The binder covered a largely hydrophobic stretch of β-sheet on a type 11 methyltransferase from Actinomycetota, along with a neighbouring helix and the loop that follows it. It was an 84-residue minibinder that met this surface with its N-terminal strand, a loop and a long helix.

Target sequence: MARVIRPGGVAVVIDNDATTSTFGEWFAQSHPGYDALAVERFWRRAGFTRERLLTSWQARDRAEFQALVRIEFEPAAADRILAEHAGSTVDYAVNVWWRRY

Starting binder sequence: MFFFFTLVLDIDDDDDDNIIIVDAKNNKKRPPDNEEDREAYVRKIKQLLKSVLERYYKSDVSITLISADENGNKYKFKVKIDKQ

The two are predicted to dock like this:
């Protein structure tokens, strides 16, 4: 959440969108308790508006990609992901929550 | 409430020298444990910020890391928006 909100500025919160991308499928499988509706209710109650952004995460090489997958996922999930997904790029969707203040 | 990936930005419309604070504590299963992995994680954050901010401002943005906290959870970035 925002640590400091300054008058006349824009607050932006970015979270994963588990519904539309390859990264989202990995996220959903690794986080079966993630409640997207509860997250949406929370940010809307705080006055935020959502924009979805489909982008990609492009590591410099395979070694960098593997390192980041192992940071973000449990070891068993990371092993499965890396065995099944080649290269150093993955499509990746986020929710961009924004509010002026 | 459950959040896994939260970036908190305090964007000032005042010009090219905006400061953004990113809180990534809920985005990791484990902290990066060496300098190379920390640098890779910062590059991923920069990539995401650039994608979001360029879409919002419809301009090129430059993002420079100013500092990170001891735990690698909070990152302070300088953001320059090319309004030309």
């Amino acid at each position: 959440m925002a640590r400091v909100i300054r008058p006349g500025g824009v607050a932006v919160v970015i979270d994963n969108d588990a519904t539309t991308s390859t990264f989202g499928e990995w996220f959903a499988q690794s986080h079966p308790g993630y409640d997207a509706l509860a997250v949406e209710r929370f940010w809307r109650r705080a006055g935020f508006t959502r924009e979805r952004l489909l982008t990609s995460w492009q590591a410099r090489d395979r070694a960098e990609f593997q390192a980041l997958v192992r940071i973000e996922f449990e070891p068993a999930a990371a092993d499965r992901i890396l065995a099944e997904h080649a290269g150093s790029t993955v499509d990746y969707a986020v929710n961009v929550w924004w509010r002026r203040y | 409430m459950f959040f896994f990936f939260t970036l908190v930005l305090d964007i000032d419309d005042d010009d090219d020298d905006n400061i953004i604070i990113v809180d990534a504590k809920n985005n990791k299963k484990r902290p990066p444990d060496n300098e190379e992995d920390r640098e890779a994680y910062v590059r991923k954050i920069k990539q995401l910020l650039k994608s979001v901010l360029e879409r919002y401002y419809k301009s090129d943005v430059s993002i420079t890391l100013i500092s990170a906290d001891e735990n690698g959870n909070k990152y302070k970035f300088k953001v320059k928006i090319d309004k030309q």

All structures and outcomes here were computed, and none came from an assay. Each variant was made from the best design so far, the incumbent, and compared with it.

## Position 6

Replacing T with E at position 6 was predicted to leave the binder about as sticky as before. This strand residue had only grazed the target's V13, and glutamate merely brushed its M1, R3 and V12, forming no salt bridge. The starting design remained the incumbent.

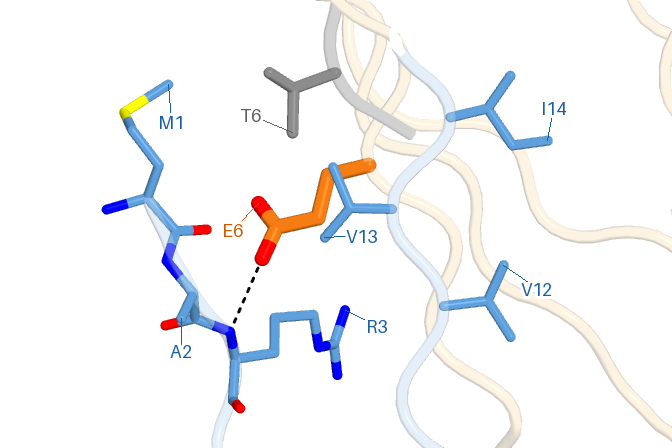
T to E at position 6 near target M1, R3, V12 and V13, with the old side chain gray, the new one orange and target residues blue. The close-ups each come from a single predicted structure, whose polar contacts are dashed; a bond that most other predictions lack is treated as absent in the text.

## Position 2

Introducing F to P at position 2 severely impaired predicted binding. The phenylalanine, in the N-terminal loop, had rested against the target's Y34, whereas the proline variant could not be placed on the target with confidence. Losing the aromatic ring or constraining the backbone could have been responsible. F2 stayed.

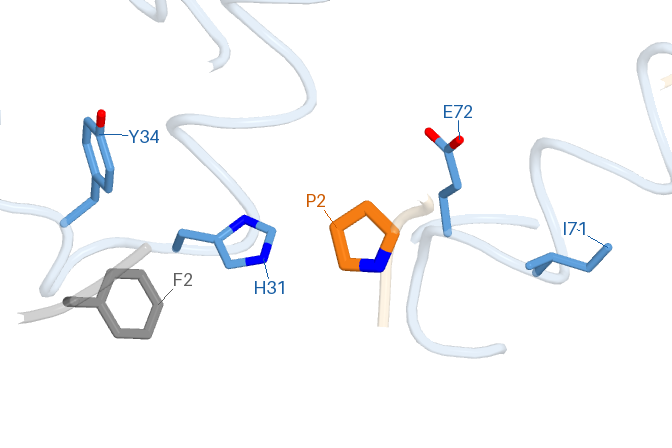
F to P at position 2, laid onto the earlier pose, with target H31, Y34, I71 and E72.

## Position 44

With K to V at position 44, computed affinity came out behind the incumbent's. From the binder's helix, lysine had lain against target W57 and L68 and formed a salt bridge with E72. Valine kept the hydrophobic contacts but lost E72, apparently without adequate compensation, and was dropped.

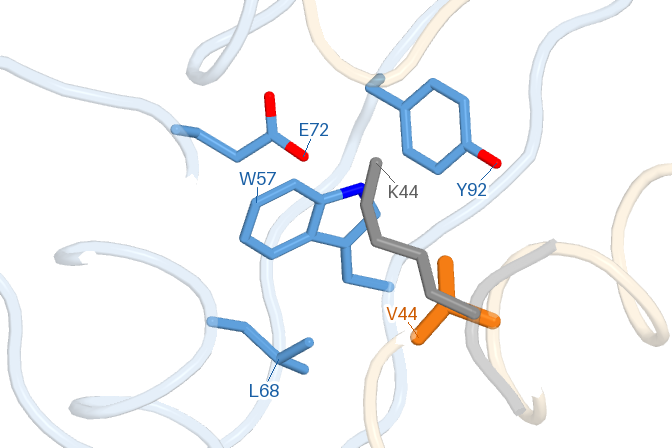
K to V at position 44, with target W57, L68, E72 and Y92.

## Positions 37 and 44

Together, D to E at position 37 and K to Y at position 44 made the modelled binder no more or less sticky. On the helix, E37 reached target I71, which aspartate had only skimmed. Tyrosine gave up the E72 salt bridge but kept W57 and L68, and added packing and a hydrogen bond to target Y92. Elsewhere, the binder's R30 and S51 lost hydrogen bonds. Gains and losses may have cancelled, and neither replacement was kept.

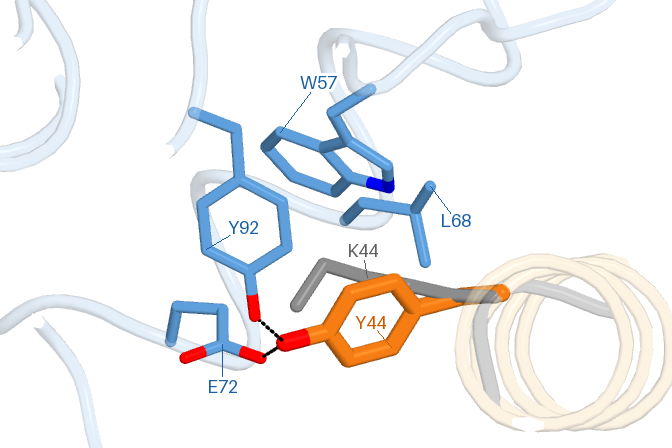
K to Y at position 44, with target W57, L68, E72 and Y92.

## Position 8

In this binder, V to N at position 8 improved predicted binding. The loop valine had scarcely met target R3 and V12, and asparagine made no lasting contact at all. The pose shifted, however, bringing binder L9 onto target V10 and binder L48 onto target Y92, while binder Y41 left target L68. The benefit was probably indirect, perhaps because asparagine tolerates loop conformations that valine resists. This variant became the incumbent.

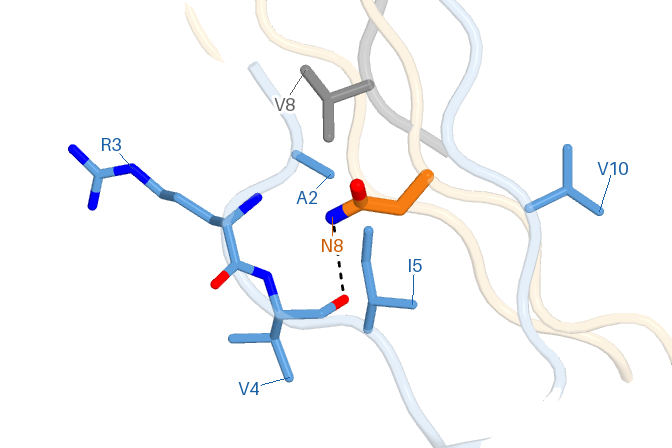
V to N at position 8, with the old binder laid onto the new pose, near target R3, V4, I5 and V10.

## Position 12

The predicted affinity for D to E at position 12 came out about even with the incumbent's. Neither acid held a contact with the target from this loop, so the extra methylene had little to act on. Binder Y41 regained target L68, but the replacement was not carried forward.

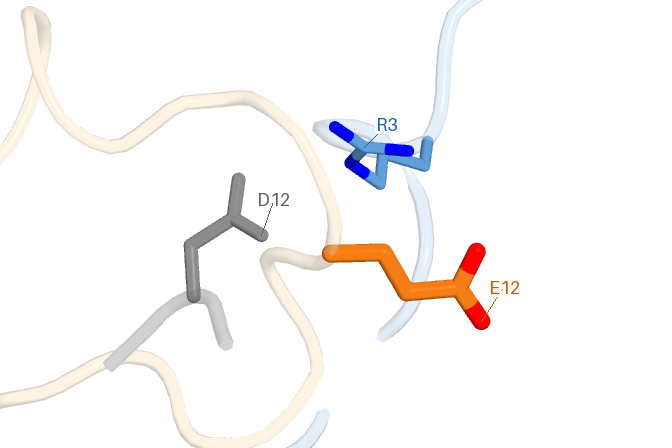
D to E at position 12, with the old binder laid onto the new pose, near target R3.

## Position 3

Exchanging F for P at position 3 left computed stickiness essentially unchanged. This strand phenylalanine had no stable partner, whereas proline met target Y34 in a shifted pose. Binder K28 gained a salt bridge to target E72 and a hydrogen bond to the I71 backbone, while binder K29 lost its hold on both residues. It looked like an even trade, and F3 stayed.

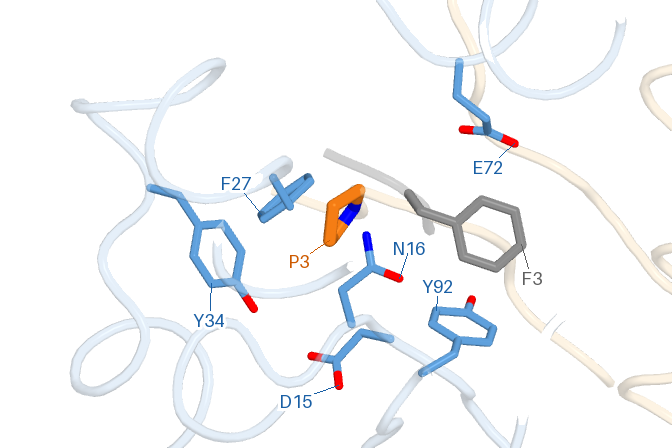
F to P at position 3, with target D15, N16, Y34, E72 and Y92.

## Position 56

When Y to L at position 56 was introduced, modelled binding improved. In the incumbent, this helix tyrosine had made only glancing contact with target V10 and R100. Leucine settled against V12, E51, V96 and W98, suggesting that a branched aliphatic side chain fitted this mostly nonpolar patch better than a long phenolic one. The binder's M1 also gained contact with target E72 and a backbone hydrogen bond to Y92. L56 joined N8 in the incumbent.

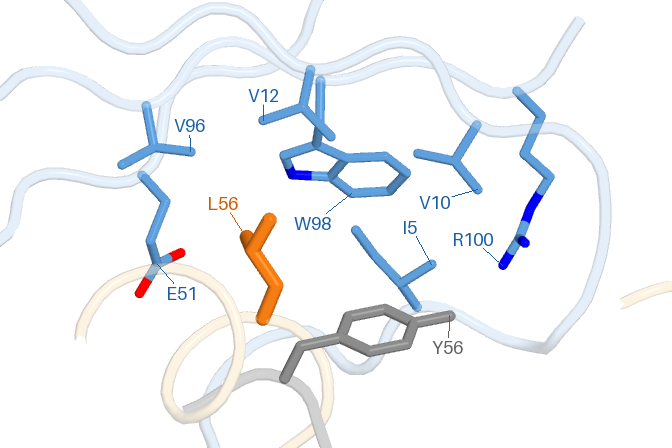
Y to L at position 56, with target V10, V12, E51, V96, W98 and R100.

## Position 10

For D to I at position 10, predicted affinity fell behind the incumbent's. The loop aspartate had just brushed target G8, and isoleucine did no more with V10. The pose moved, and binder M1 lost its contacts with target N16, E72 and Y92. The cost seemed to lie in how the N-terminal segment was seated, and D10 was retained.

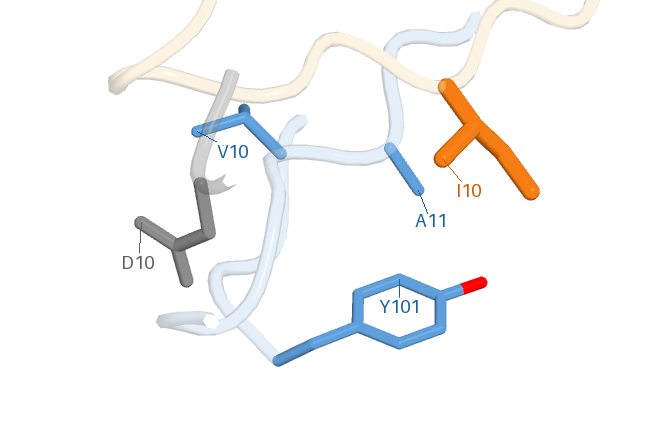
D to I at position 10, with the old binder laid onto the new pose, near target V10, A11 and Y101.

## Position 56 again

Replacing L with V at position 56 rendered the binder less sticky in the prediction. Valine held none of leucine's contacts with target V12, E51, V96 and W98. Being a carbon shorter, it probably could not reach the sheet, so hydrophobicity alone was not enough. L56 stayed.

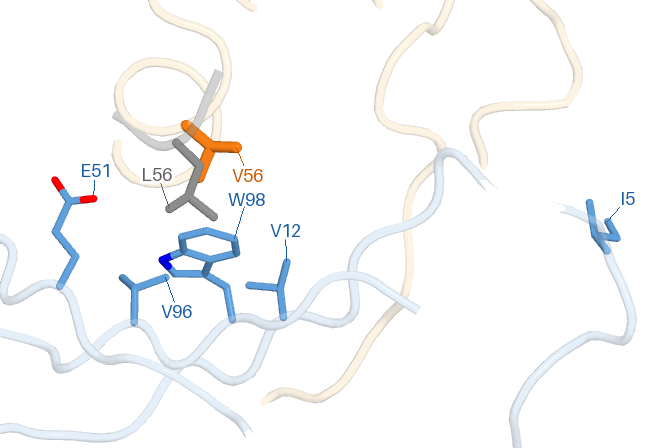
L to V at position 56, with target V12, E51, V96 and W98.

## Positions 37 and 40

Introduced together, D to M at position 37 and A to R at position 40 impaired computed binding. Locally, both helix residues gained: methionine lay on target A67 and I71, and arginine added L68 and a salt bridge to alanine's existing contact with E64. Farther away, binder M1 lost target E72 and binder L56 lost target E51. The local contacts did not explain the decline, and neither replacement could be blamed alone. Both were discarded.

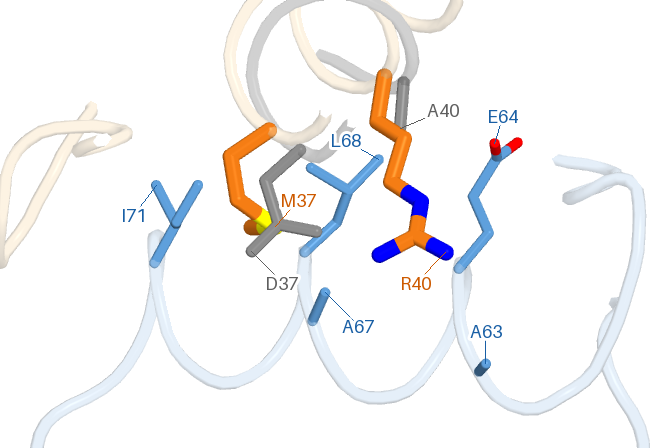
A to R at position 40 and D to M at position 37, with target E64, A67, L68 and I71.

## Positions 43 and 55

The variant with R to N at position 43 and R to K at position 55 came out roughly level with the incumbent in predicted affinity. On the helix, N43 lost the salt bridge to target E64 but also ended a like-charge approach to R60. K55 still lay against target E51 and L53, without arginine's salt bridge to E51 or its hydrogen bond to the R52 backbone. Relief of repulsion may have offset these losses, or the bonds may have been worth little. The incumbent stood.

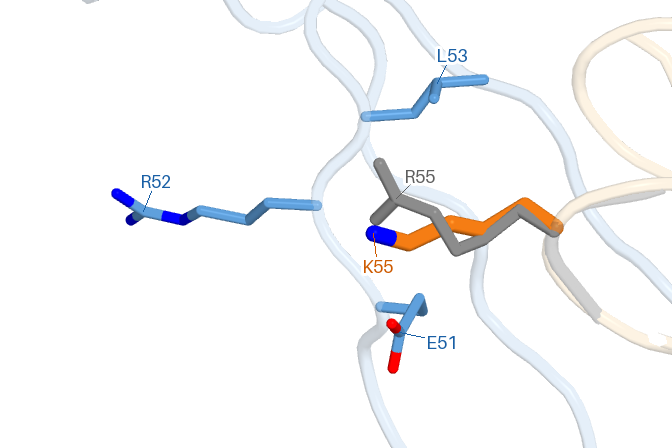
R to K at position 55, with target E51, R52 and L53.

## Position 10 again

Changing D to R at position 10 made the modelled binder far less sticky. Arginine, like aspartate, only grazed target G8. As with isoleucine, the pose shifted and binder M1 lost target N16, E72 and Y92. Both results suggested that this loop preferred a small acidic residue, and a positive charge near target R6 might have added to the penalty. D10 again remained.

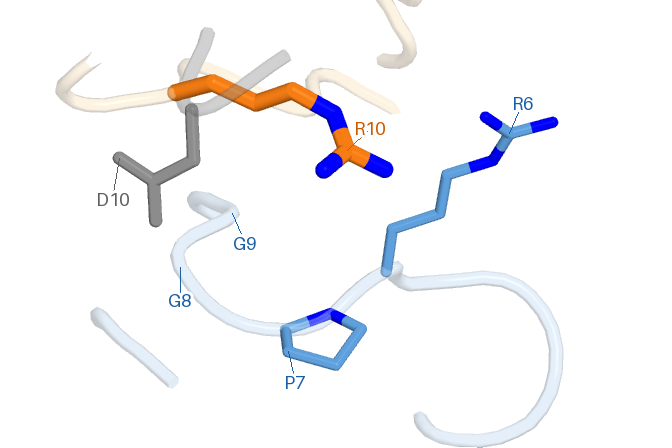
D to R at position 10, with target R6, P7, G8 and G9.

## Position 29

Introducing K to G at position 29 weakened predicted binding. The loop lysine had lain along target E72, F73 and E74 while its backbone hydrogen-bonded to I71. Glycine kept none of this, and the neighbouring binder R30 also lost its backbone bond to I71. The side chain had probably helped hold the loop in place, and it was kept.

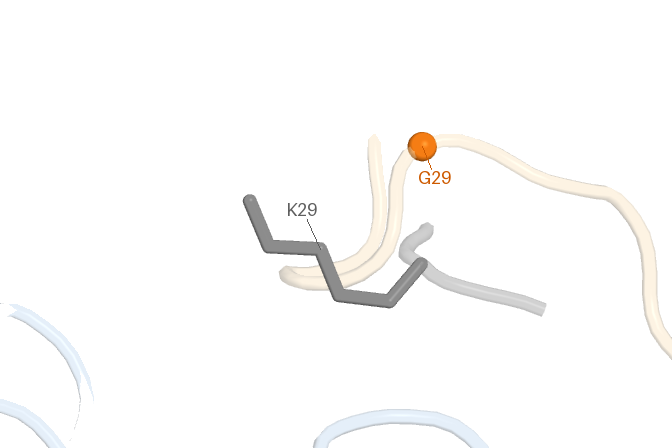
K to G at position 29, with the old binder laid onto the new pose and no target residue near enough to draw.

## Positions 40 and 57

With A to M at position 40 and Y to L at position 57, both on the helix, computed affinity trailed the incumbent's. Methionine extended alanine's contact with target E64 to A67 and L68, while leucine lost tyrosine's faint touch on target V10. Binder M1 again let go of target N16, E72 and Y92. Bulk at position 40 may have disturbed the fit, although it was never tested alone. Neither replacement was kept.

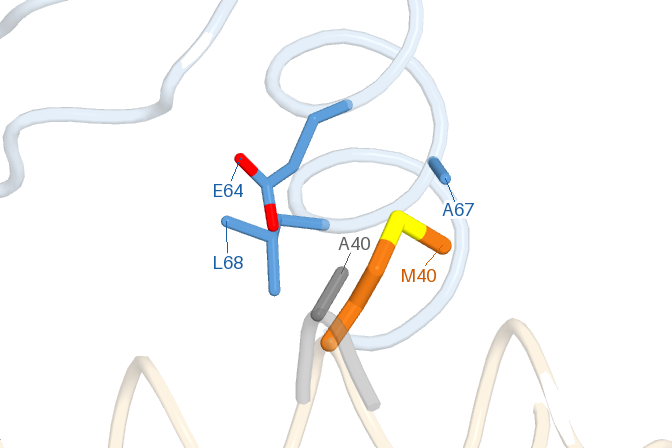
A to M at position 40, with target E64, A67 and L68.

## Positions 37 and 44 again

Combining D to E at position 37 with K to N at position 44 rendered the binder stickier in the prediction. Glutamate rested on target A67, which aspartate had only skimmed. Asparagine kept target W57 and L68 but gave up the E72 salt bridge. Binder R30 traded its backbone bond to target I71 for packing on R70 and I71.

The salt bridge was therefore dispensable in this setting, so its loss may not have been the whole story with valine. E37 had earlier accompanied tyrosine without a gain, but the incumbent had since changed, and neither replacement could take sole credit. Both were carried forward.

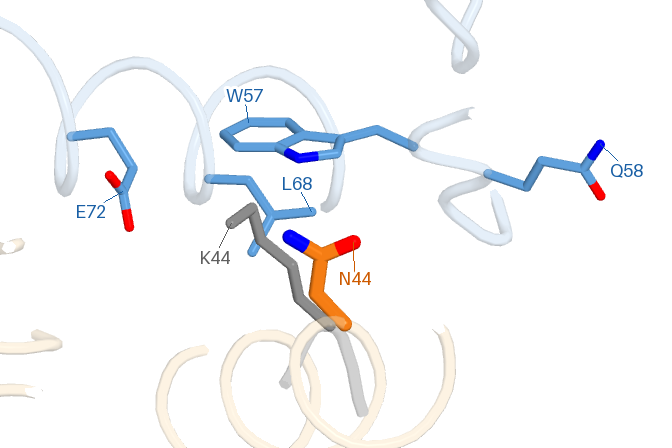
K to N at position 44, with target W57, Q58, L68 and E72.

## What the target wanted

That variant was the best overall, carrying N8, E37, N44 and L56. Its interface was confidently modelled, and its predicted binding was far better than the starting design's.

Final binder sequence: MFFFFTLNLDIDDDDDDNIIIVDAKNNKKRPPDNEEEREAYVRNIKQLLKSVLERLYKSDVSITLISADENGNKYKFKVKIDKQ

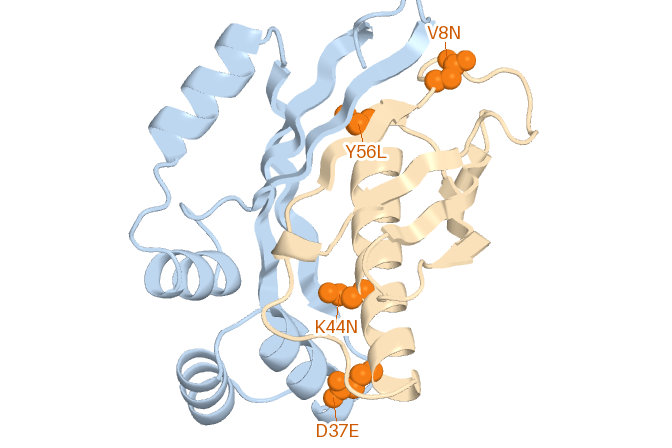
The final complex, with the target pale blue, the binder pale orange and side chains that differ from the start as orange spheres.

The predictions favored a binder that extended the target's sheet and covered its hydrophobic face. In the final model, binder F3, F5 and L7 paired through their backbones with target I14, V12 and V10, while binder F2 lay against target V13, D15 and W43. From the helix, the aliphatic L48, V52 and L56 covered target I14, Y92, V94, V96 and W98. Position 56 was especially selective, preferring leucine to both tyrosine and valine.

Around the target's helix, the models favored the long side chain of binder K29 beside target E72 to E74, with binder Y41 on L68 and I71. They also favored E37 paired with a compact, polar N44. In the loop after the binder's strand, asparagine at 8 and aspartate at 10 were preferred despite making little direct contact.

The predictions argued against proline at 2, isoleucine or arginine at 10, glycine at 29, valine at 44 or 56 and, less certainly, bulky residues at 40. Extra salt bridges or local packing were no guarantee of better predicted binding, and a well-seated N-terminal segment often appeared to matter more.